The starting design was an antibody Fv directed at an archaeal protein containing an AsnC/Lrp transcription regulator ligand-binding domain.

Target sequence: MASLIAFVSIFVESPYMDDVVQALSRLDKVVDLYEVTGEFDIVTVVSASDIEEFRDVLKNKIMKVKGVKSTVSSIVLKTHKGSGSNGDILNPTSAVSASVSHQK

Starting design: VH: EVQLVQSGAEVKKPGASVKVSCKASGYTFTRYAIHWVRQAPGQGLEWIGGIQPKFSKRFYRRKFQGRVTMTADTSTSTVYMELSSLRSEDTAVYYCARDSYSDSDSTEYWGQGTLVTVSS VL: DVQVTQSPSSLSASVGDRVTITCRSSQSIDEDNIWSDLSWYLHKPGKAPQLLIYEVSKRASGVPDRFSGSGSGTDFTLTISSLQPEDFATYYCQQINPYLDTFGQGTKVEIK

Computed backbone of the complex, before any changes:
Amino acid sequence: MASLIAFVSIFVESPYMDDVVQALSRLDKVVDLYEVTGEFDIVTVVSASDIEEFRDVLKNKIMKVKGVKSTVSSIVLKTHKGSGSNGDILNPTSAVSASVSHQK
Amino acid sequence: EVQLVQSGAEVKKPGASVKVSCKASGYTFTRYAIHWVRQAPGQGLEWIGGIQPKFSKRFYRRKFQGRVTMTADTSTSTVYMELSSLRSEDTAVYYCARDSYSDSDSTEYWGQGTLVTVSS
Amino acid sequence: DVQVTQSPSSLSASVGDRVTITCRSSQSIDEDNIWSDLSWYLHKPGKAPQLLIYEVSKRASGVPDRFSGSGSGTDFTLTISSLQPEDFATYYCQQINPYLDTFGQGTKVEIK
């Protein structure tokens, strides 16, 4: 069950975009992955059980991808409105527990 | 419960292609990559590649690049692995598995295996 | 490509023996620009592989505590502290990175 949701914005060194997208796609804690315009190249939604797991995913996975230059993380403190079942954005009222409620 | 159910055994001639299916159930199909591993008679395990269905990202071992194609059908929660230009050394049991790296719960899910025999 | 080599290729042992299998990889898991990890599997003929150890040293669910993993960098070890009858099998290490997975060639543990 996830209890921490974060947006991780990523600045990517050209020409590594495709490699970075491929590597991030393999991480199951990265639940959404978007190429974006603006000051960052990628925005991810990361779902973790706690801050320790989030730090591990960020430091030991996301930042250990060739081409990732920098990241900015925004940890969700409270969700007031979410996209629900129709979007690629995390549903704030759904437990992510379906993948793991289920034992460990 | 999580299950991966593979298609049945196949017998093929050299030069043909084979397409093995892996139907997933009991979890959110798009959350996890599926990878393929084979074991030829008397040989060890050999990783072929994988696919992440949500992002349509495929990753293949170089040895198989150009001969393997993996696809996913999210409407049926099914992954396919097609291996072309078959040779006798492609005779093996082929397994699909939900990406073990992705499941930190330490529970790993494998299909039952599909025997592919390549003989003239 | 990553190369993963196990040692020994086979061994004979008796129930109760301590067994050690080593794994060496051409790619360090400590590299700054590529995440990677190392797992250990047990495989018996006619069955799917069974995960024993993930993240170098963490036991998979339901795996007895006689199995332990250790190591860092390029060198890793699986230890079975007291071999049981059900432990006669072939063991594989596997290194995973974002782009590919690599199995070692396997170590067959046979009854003496």

All structures and binding effects described here were predicted by computation, and none was measured. Binder residues are marked HC (heavy chain) or LC (light chain), and unmarked residues belong to the target. Numbering is sequential along each chain and follows no antibody scheme.

The Fv sat over the target helix from D19 to R26 and the loop and strand after it. HC D99 and LC D101 both formed salt bridges with R26. CDR-H1 lay against D28 and V31, CDR-H2 reached from Q22 to L33, and CDR-L3 covered D19 and A23. CDR-L1 made backbone hydrogen bonds with K64 and K66 in a second loop.

## Mutant 1: HC 102

HC S102->G removed a small CDR-H3 side chain that rested against D28. The mutant ranked lower than the starting design and was dropped. The glycine only grazed K29, and LC E31 lost its backbone hydrogen bond to K64. A looser loop with less surface against the target may have been the cause.

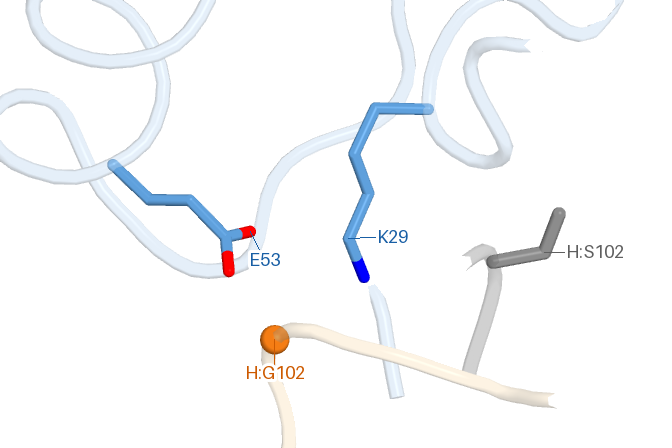
HC S102->G near K29 and E53, with the old binder laid onto the new pose, the old side chain gray, the new residue orange and target residues blue. Only one of the repeated predictions is pictured each time, with dashes for its possible hydrogen bonds; the discussion ignores those that don't recur across predictions.

## Mutant 2: LC 32

LC D32->Q neutralized a CDR-L1 aspartate that lightly brushed M63 and K64. It scored below the starting design. The glutamine kept only a faint contact with K64, while LC E31 lost its bond to K64 and LC W35 came away from R26. The negative charge may have suited this lysine-rich part of the target.

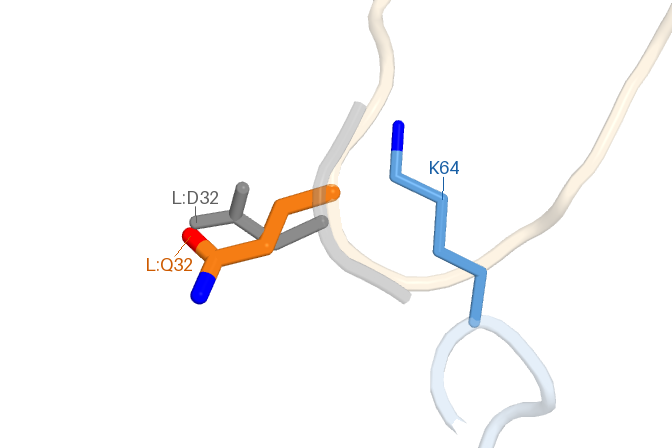
LC D32->Q beside K64.

## Mutant 3: HC 102, HC 105 and LC 35

HC S102->D/HC D105->I/LC W35->Y altered two loops. HC S102 had touched D28, and HC D105 had no steady partner. LC W35 had lain across R26, L27, K61 and K64, with a backbone hydrogen bond to K64.

The combination was inferior by the score, so the starting design stood. The tyrosine held only K61, the new aspartate skimmed D28 and K29, and the isoleucine found no partner. Hydrogen bonds from LC E31 and LC Y99 also disappeared. Losing the broad indole ring was a plausible cause, though it was not tested alone.

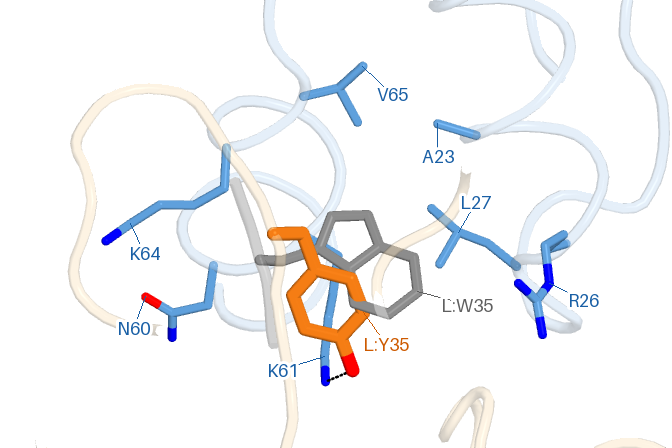
LC W35->Y among R26, L27, K61 and K64.

## Mutant 4: HC 57, HC 103 and LC 37

HC K57->T/HC D103->G/LC D37->Y replaced a CDR-H2 lysine lying against S25, a CDR-H3 aspartate just reaching D28, and a CDR-L1 aspartate without lasting contact.

This mutant ranked higher and became the running best. The threonine stayed against S25 and added a hydrogen bond to it, the tyrosine settled against K61, and the glycine made no steady contact. A short hydroxyl side chain probably suited the helix surface, and removing an acid near D28 may have eased repulsion. This comparison alone could not divide the credit.

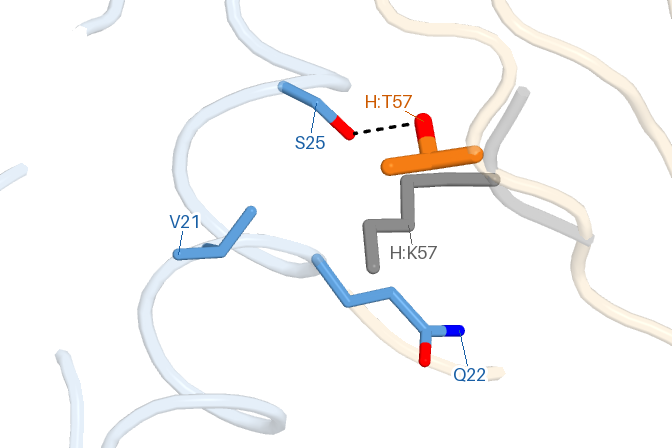
HC K57->T beside V21, Q22 and S25.

## Mutant 5: HC 54

HC K54->E reversed the charge of a CDR-H2 residue that bonded to the V31 backbone and formed a salt bridge with target D32. It scored far below the running best. The glutamate had no stable contact, and neighboring HC F55 also left D32. Repulsion between the two acids likely added to the cost of the missing bonds.

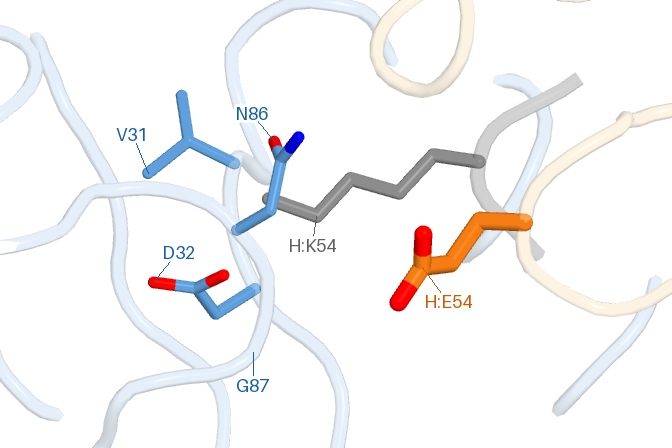
HC K54->E with target V31, D32, N86 and G87.

## Mutant 6: HC 52, LC 34 and LC 98

The substitutions were HC Q52->R/LC I34->P/LC P98->A. HC Q52 had scarcely reached S25, and LC I34 had paired with the K64 backbone. LC P98 had rested on A23 and made a backbone hydrogen bond to R26.

The mutant ranked about level with the running best and was not kept. The arginine bonded to the backbones of S25, L27 and V30, and the alanine still touched A23. The new proline, which has no amide hydrogen, lay against K64 without bonding, and LC E31 and LC N33 lost their bonds to K64 and K66. Gains on one chain may have offset losses on the other.

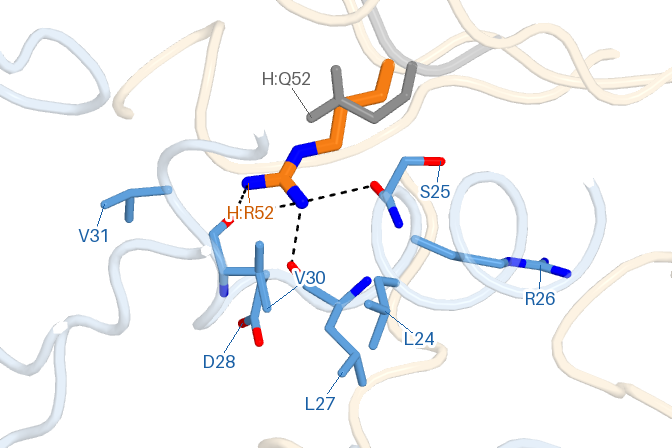
HC Q52->R in the triple mutant, with S25, L27, V30 and their neighbors.

## Mutant 7: HC 52

HC Q52->R was next made alone, again replacing the CDR-H2 glutamine at the edge of S25. It was superior by the score and was carried forward. The bonds to the S25, L27 and V30 backbones returned, now without losses in CDR-L1. HC F55 also gained contact with V31, and HC T57 with Q22.

Arginine's long reach and multiple donors probably suited the carbonyls exposed where the helix ends. The result also suggested that one or both LC substitutions had cancelled this benefit in mutant 6.

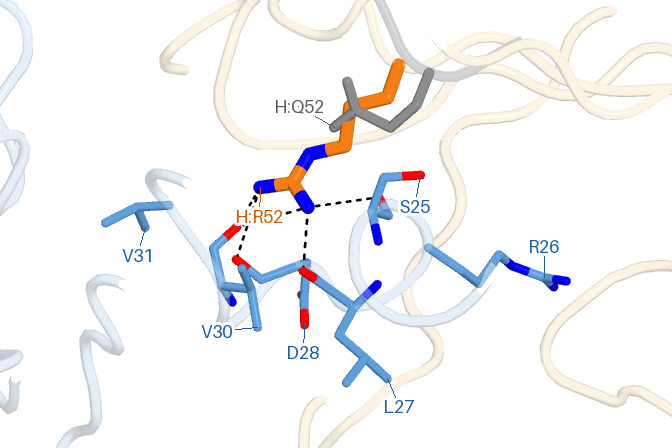
HC Q52->R alone, with the target stretch from S25 to D28, plus V30 and V31.

## Mutant 8: HC 56, HC 57 and LC 98

In HC S56->D/HC T57->I/LC P98->A, the outgoing serine had no regular contact and the proline touched A23. The threonine lay against Q22 and S25, hydrogen-bonding to the latter.

The mutant ranked lower. Isoleucine preserved the packing but could not bond to S25, the aspartate stayed unengaged, and the alanine retained A23. HC F55 slipped off V31. The missing hydroxyl was a reasonable suspect, although the other substitutions could have contributed.

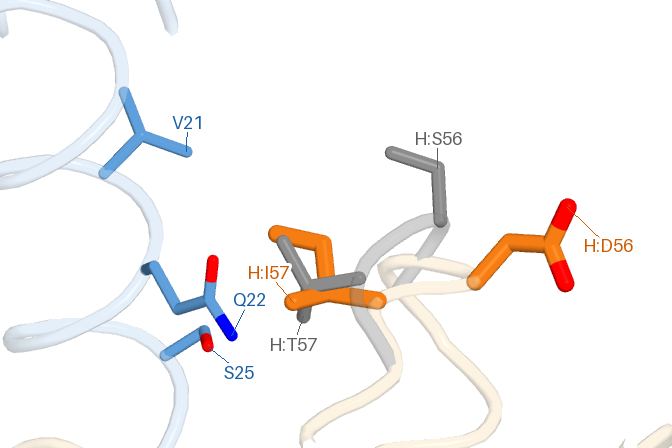
HC S56->D/HC T57->I near V21, Q22 and S25.

## Mutant 9: HC 58, HC 101 and LC 101

HC R58->H/HC Y101->F/LC D101->R changed an arginine whose backbone bonded to Q22, a tyrosine then only brushing K61, and an aspartate salt-bridged to R26.

It ranked far lower than the running best. No reliable pose emerged, so new contacts could not be assigned. Placing a positive charge opposite R26 was the likeliest problem, but that substitution was not isolated.

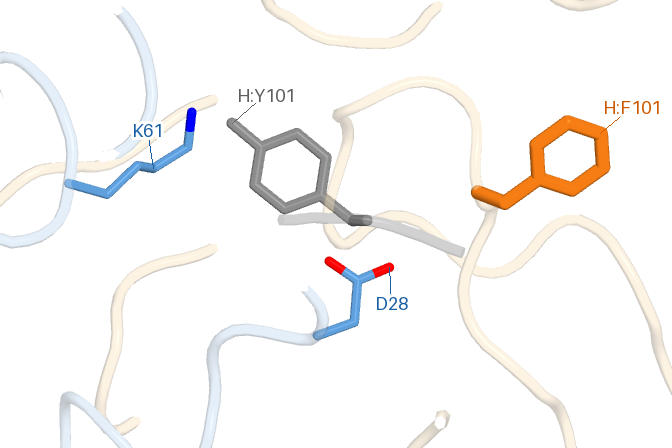
HC Y101->F near D28 and K61, with the mutant laid onto the earlier design's pose.

## Mutant 10: HC 33

HC A33->V enlarged a CDR-H1 residue that had no steady contact with the target. It scored above the running best and replaced it. The valine packed against R26, probably filling spare room beside that side chain. The gain came even though HC K54 lost its bond to V31 and its salt bridges to target D32 and D88, suggesting that those links were dispensable here.

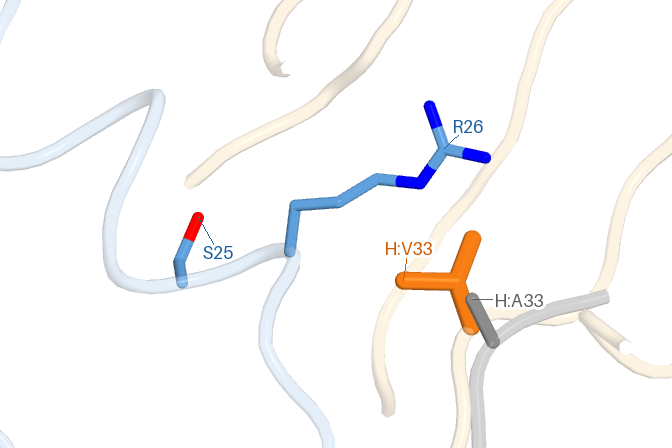
HC A33->V beside S25 and R26.

## Mutant 11: HC 52, HC 55 and LC 32

HC R52->V/HC F55->L/LC D32->N exchanged the arginine bonded to the S25, L27 and V30 backbones, a phenylalanine lying on S25 and L33, and an aspartate grazing K64.

By the score it was far inferior. Valine touched S25 but made none of the arginine's bonds, leucine hardly reached V21 and S25, and asparagine remained marginal at K64. Backbone bonds gained by LC I34 and LC P98 did not compensate. The two smaller CDR-H2 side chains probably loosened that loop's hold.

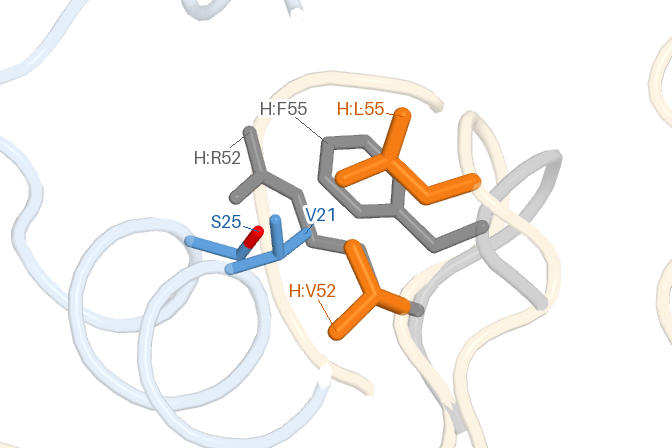
HC R52->V/HC F55->L near V21 and S25, with the old binder laid onto the new pose.

## Mutant 12: HC 58

HC R58->K kept the charge of a CDR-H2 residue that bonded to Q22 through its backbone. The score was essentially unchanged, and the arginine was retained. Lysine made the same bond, and HC F59 picked up S25. A main-chain contact would be expected to tolerate such a conservative swap.

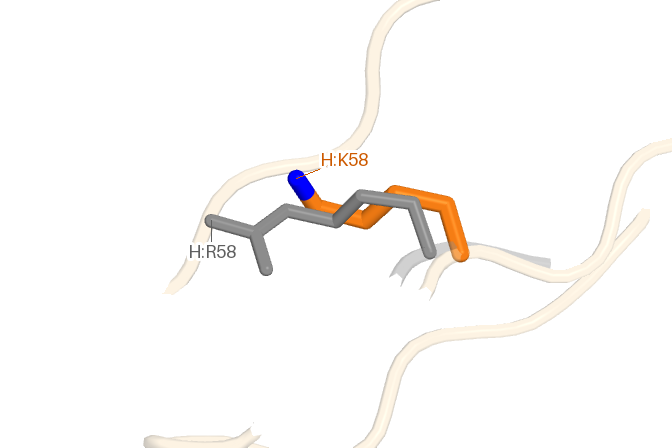
HC R58->K, with no target residue near enough to be drawn.

## Mutant 13: HC 105

HC D105->L put a hydrophobic side chain at a CDR-H3 position with no consistent partner. It ranked alongside the running best and was not adopted. The leucine skimmed R26, L27 and D28, the HC G103 backbone bonded to K61, and HC F59 reached S25. The contacts did not explain why these additions brought no gain.

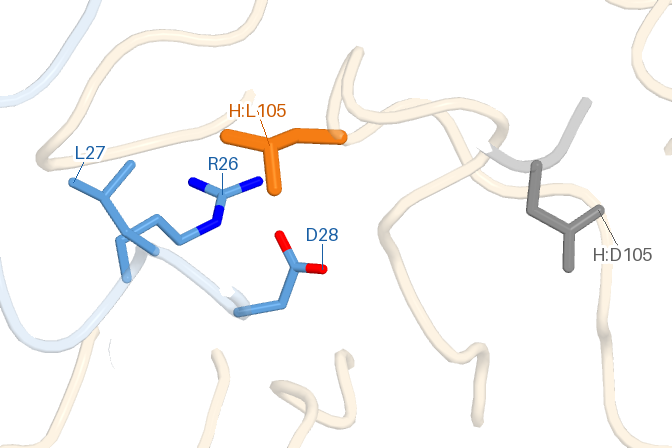
HC D105->L near R26, L27 and D28, with the old binder laid onto the new pose.

## Mutant 14: HC 59

HC F59->L removed a CDR-H2 ring that spanned Q22 and R26. The mutant scored below the running best. Leucine kept only Q22, although LC I34 regained its backbone bond with K64. The larger, flatter ring seemed better able to cover successive turns of the helix.

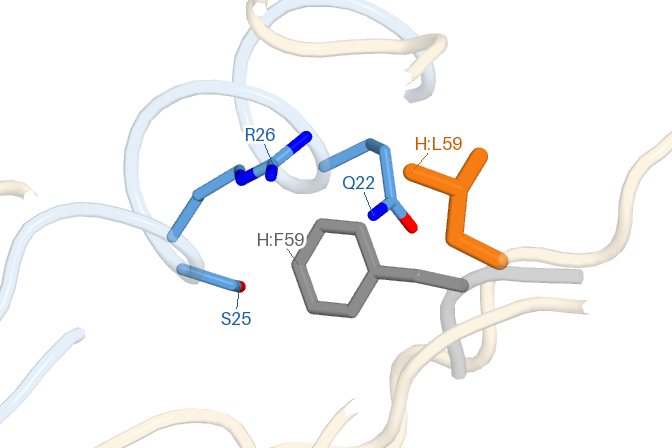
HC F59->L with Q22, S25 and R26.

## Mutant 15: HC 30, HC 32 and LC 101

HC T30->G/HC Y32->R/LC D101->K replaced an unengaged threonine, a tyrosine resting on D28, and the CDR-L3 aspartate paired with R26.

The mutant ranked far lower, and its placement was too uncertain to describe contacts. Like mutant 9, it put a positive charge at LC 101. The parallel pointed to repulsion from R26, though both mutants carried other substitutions.

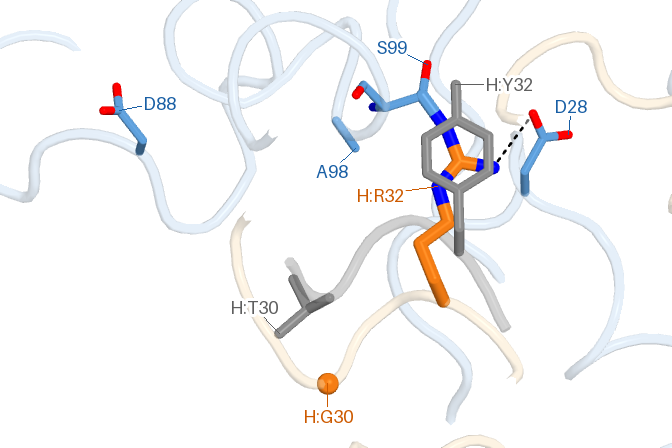
HC T30->G/HC Y32->R with target D28, D88, A98 and S99.

## Mutant 16: HC 57

HC T57->K restored the original lysine in place of a threonine that by then touched V21, Q22 and S25 and bonded to S25. The reversion was inferior by the score, so threonine stayed. Lysine kept only the packing against S25. HC K54 recovered its salt bridge to target D32, but HC D99 lost its own to R26, and HC D105 drew near the like-charged D28. This supported a real share for the threonine in mutant 4's gain.

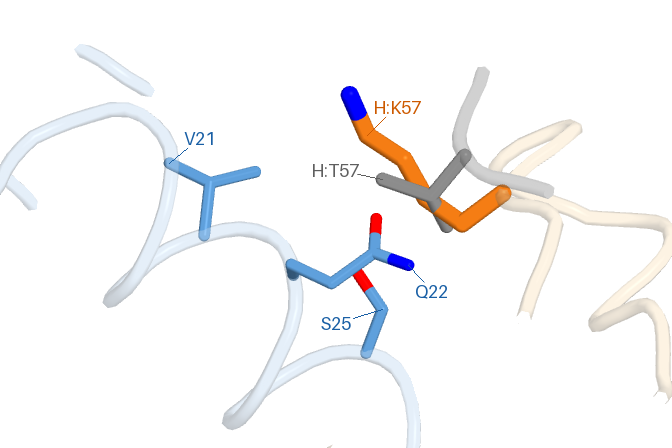
HC T57->K beside V21, Q22 and S25.

## The final design and what the predictions favored

The best design overall was mutant 10, which carried HC A33->V/HC Q52->R/HC K57->T/HC D103->G/LC D37->Y. It ranked far higher than the start, and its interface was predicted with confidence.

Final design: VH: EVQLVQSGAEVKKPGASVKVSCKASGYTFTRYVIHWVRQAPGQGLEWIGGIRPKFSTRFYRRKFQGRVTMTADTSTSTVYMELSSLRSEDTAVYYCARDSYSGSDSTEYWGQGTLVTVSS VL: DVQVTQSPSSLSASVGDRVTITCRSSQSIDEDNIWSYLSWYLHKPGKAPQLLIYEVSKRASGVPDRFSGSGSGTDFTLTISSLQPEDFATYYCQQINPYLDTFGQGTKVEIK

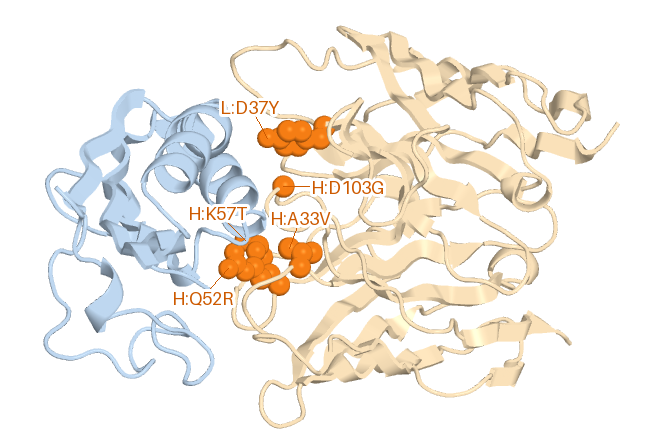
The whole final complex, with the target pale blue, the binder pale orange and side chains that differ from the start as orange spheres.

The predictions favored a binder that enclosed R26, with acids at HC 99 and LC 101, valine at HC 33, and aromatic rings at HC 59, HC 101 and LC 35. Along the helix and its exit, they favored arginine at HC 52 to bond the target backbone and threonine at HC 57 to bond S25. HC F55 on L33, LC Y37 on K61, LC Y99 on D19, Q22 and A23, and CDR-L1 backbone bonds to K64 and K66 rounded out the modelled interface, though none was tested alone.

Lysine at HC 58 and leucine at HC 105 were tolerated. Single substitutions argued against an acid at HC 54, lysine at HC 57, leucine at HC 59, glycine at HC 102 and glutamine at LC 32. Combined ones argued, less directly, against smaller side chains at HC 52, HC 55 and LC 35, proline at LC 34, and above all a positive charge at LC 101 facing R26.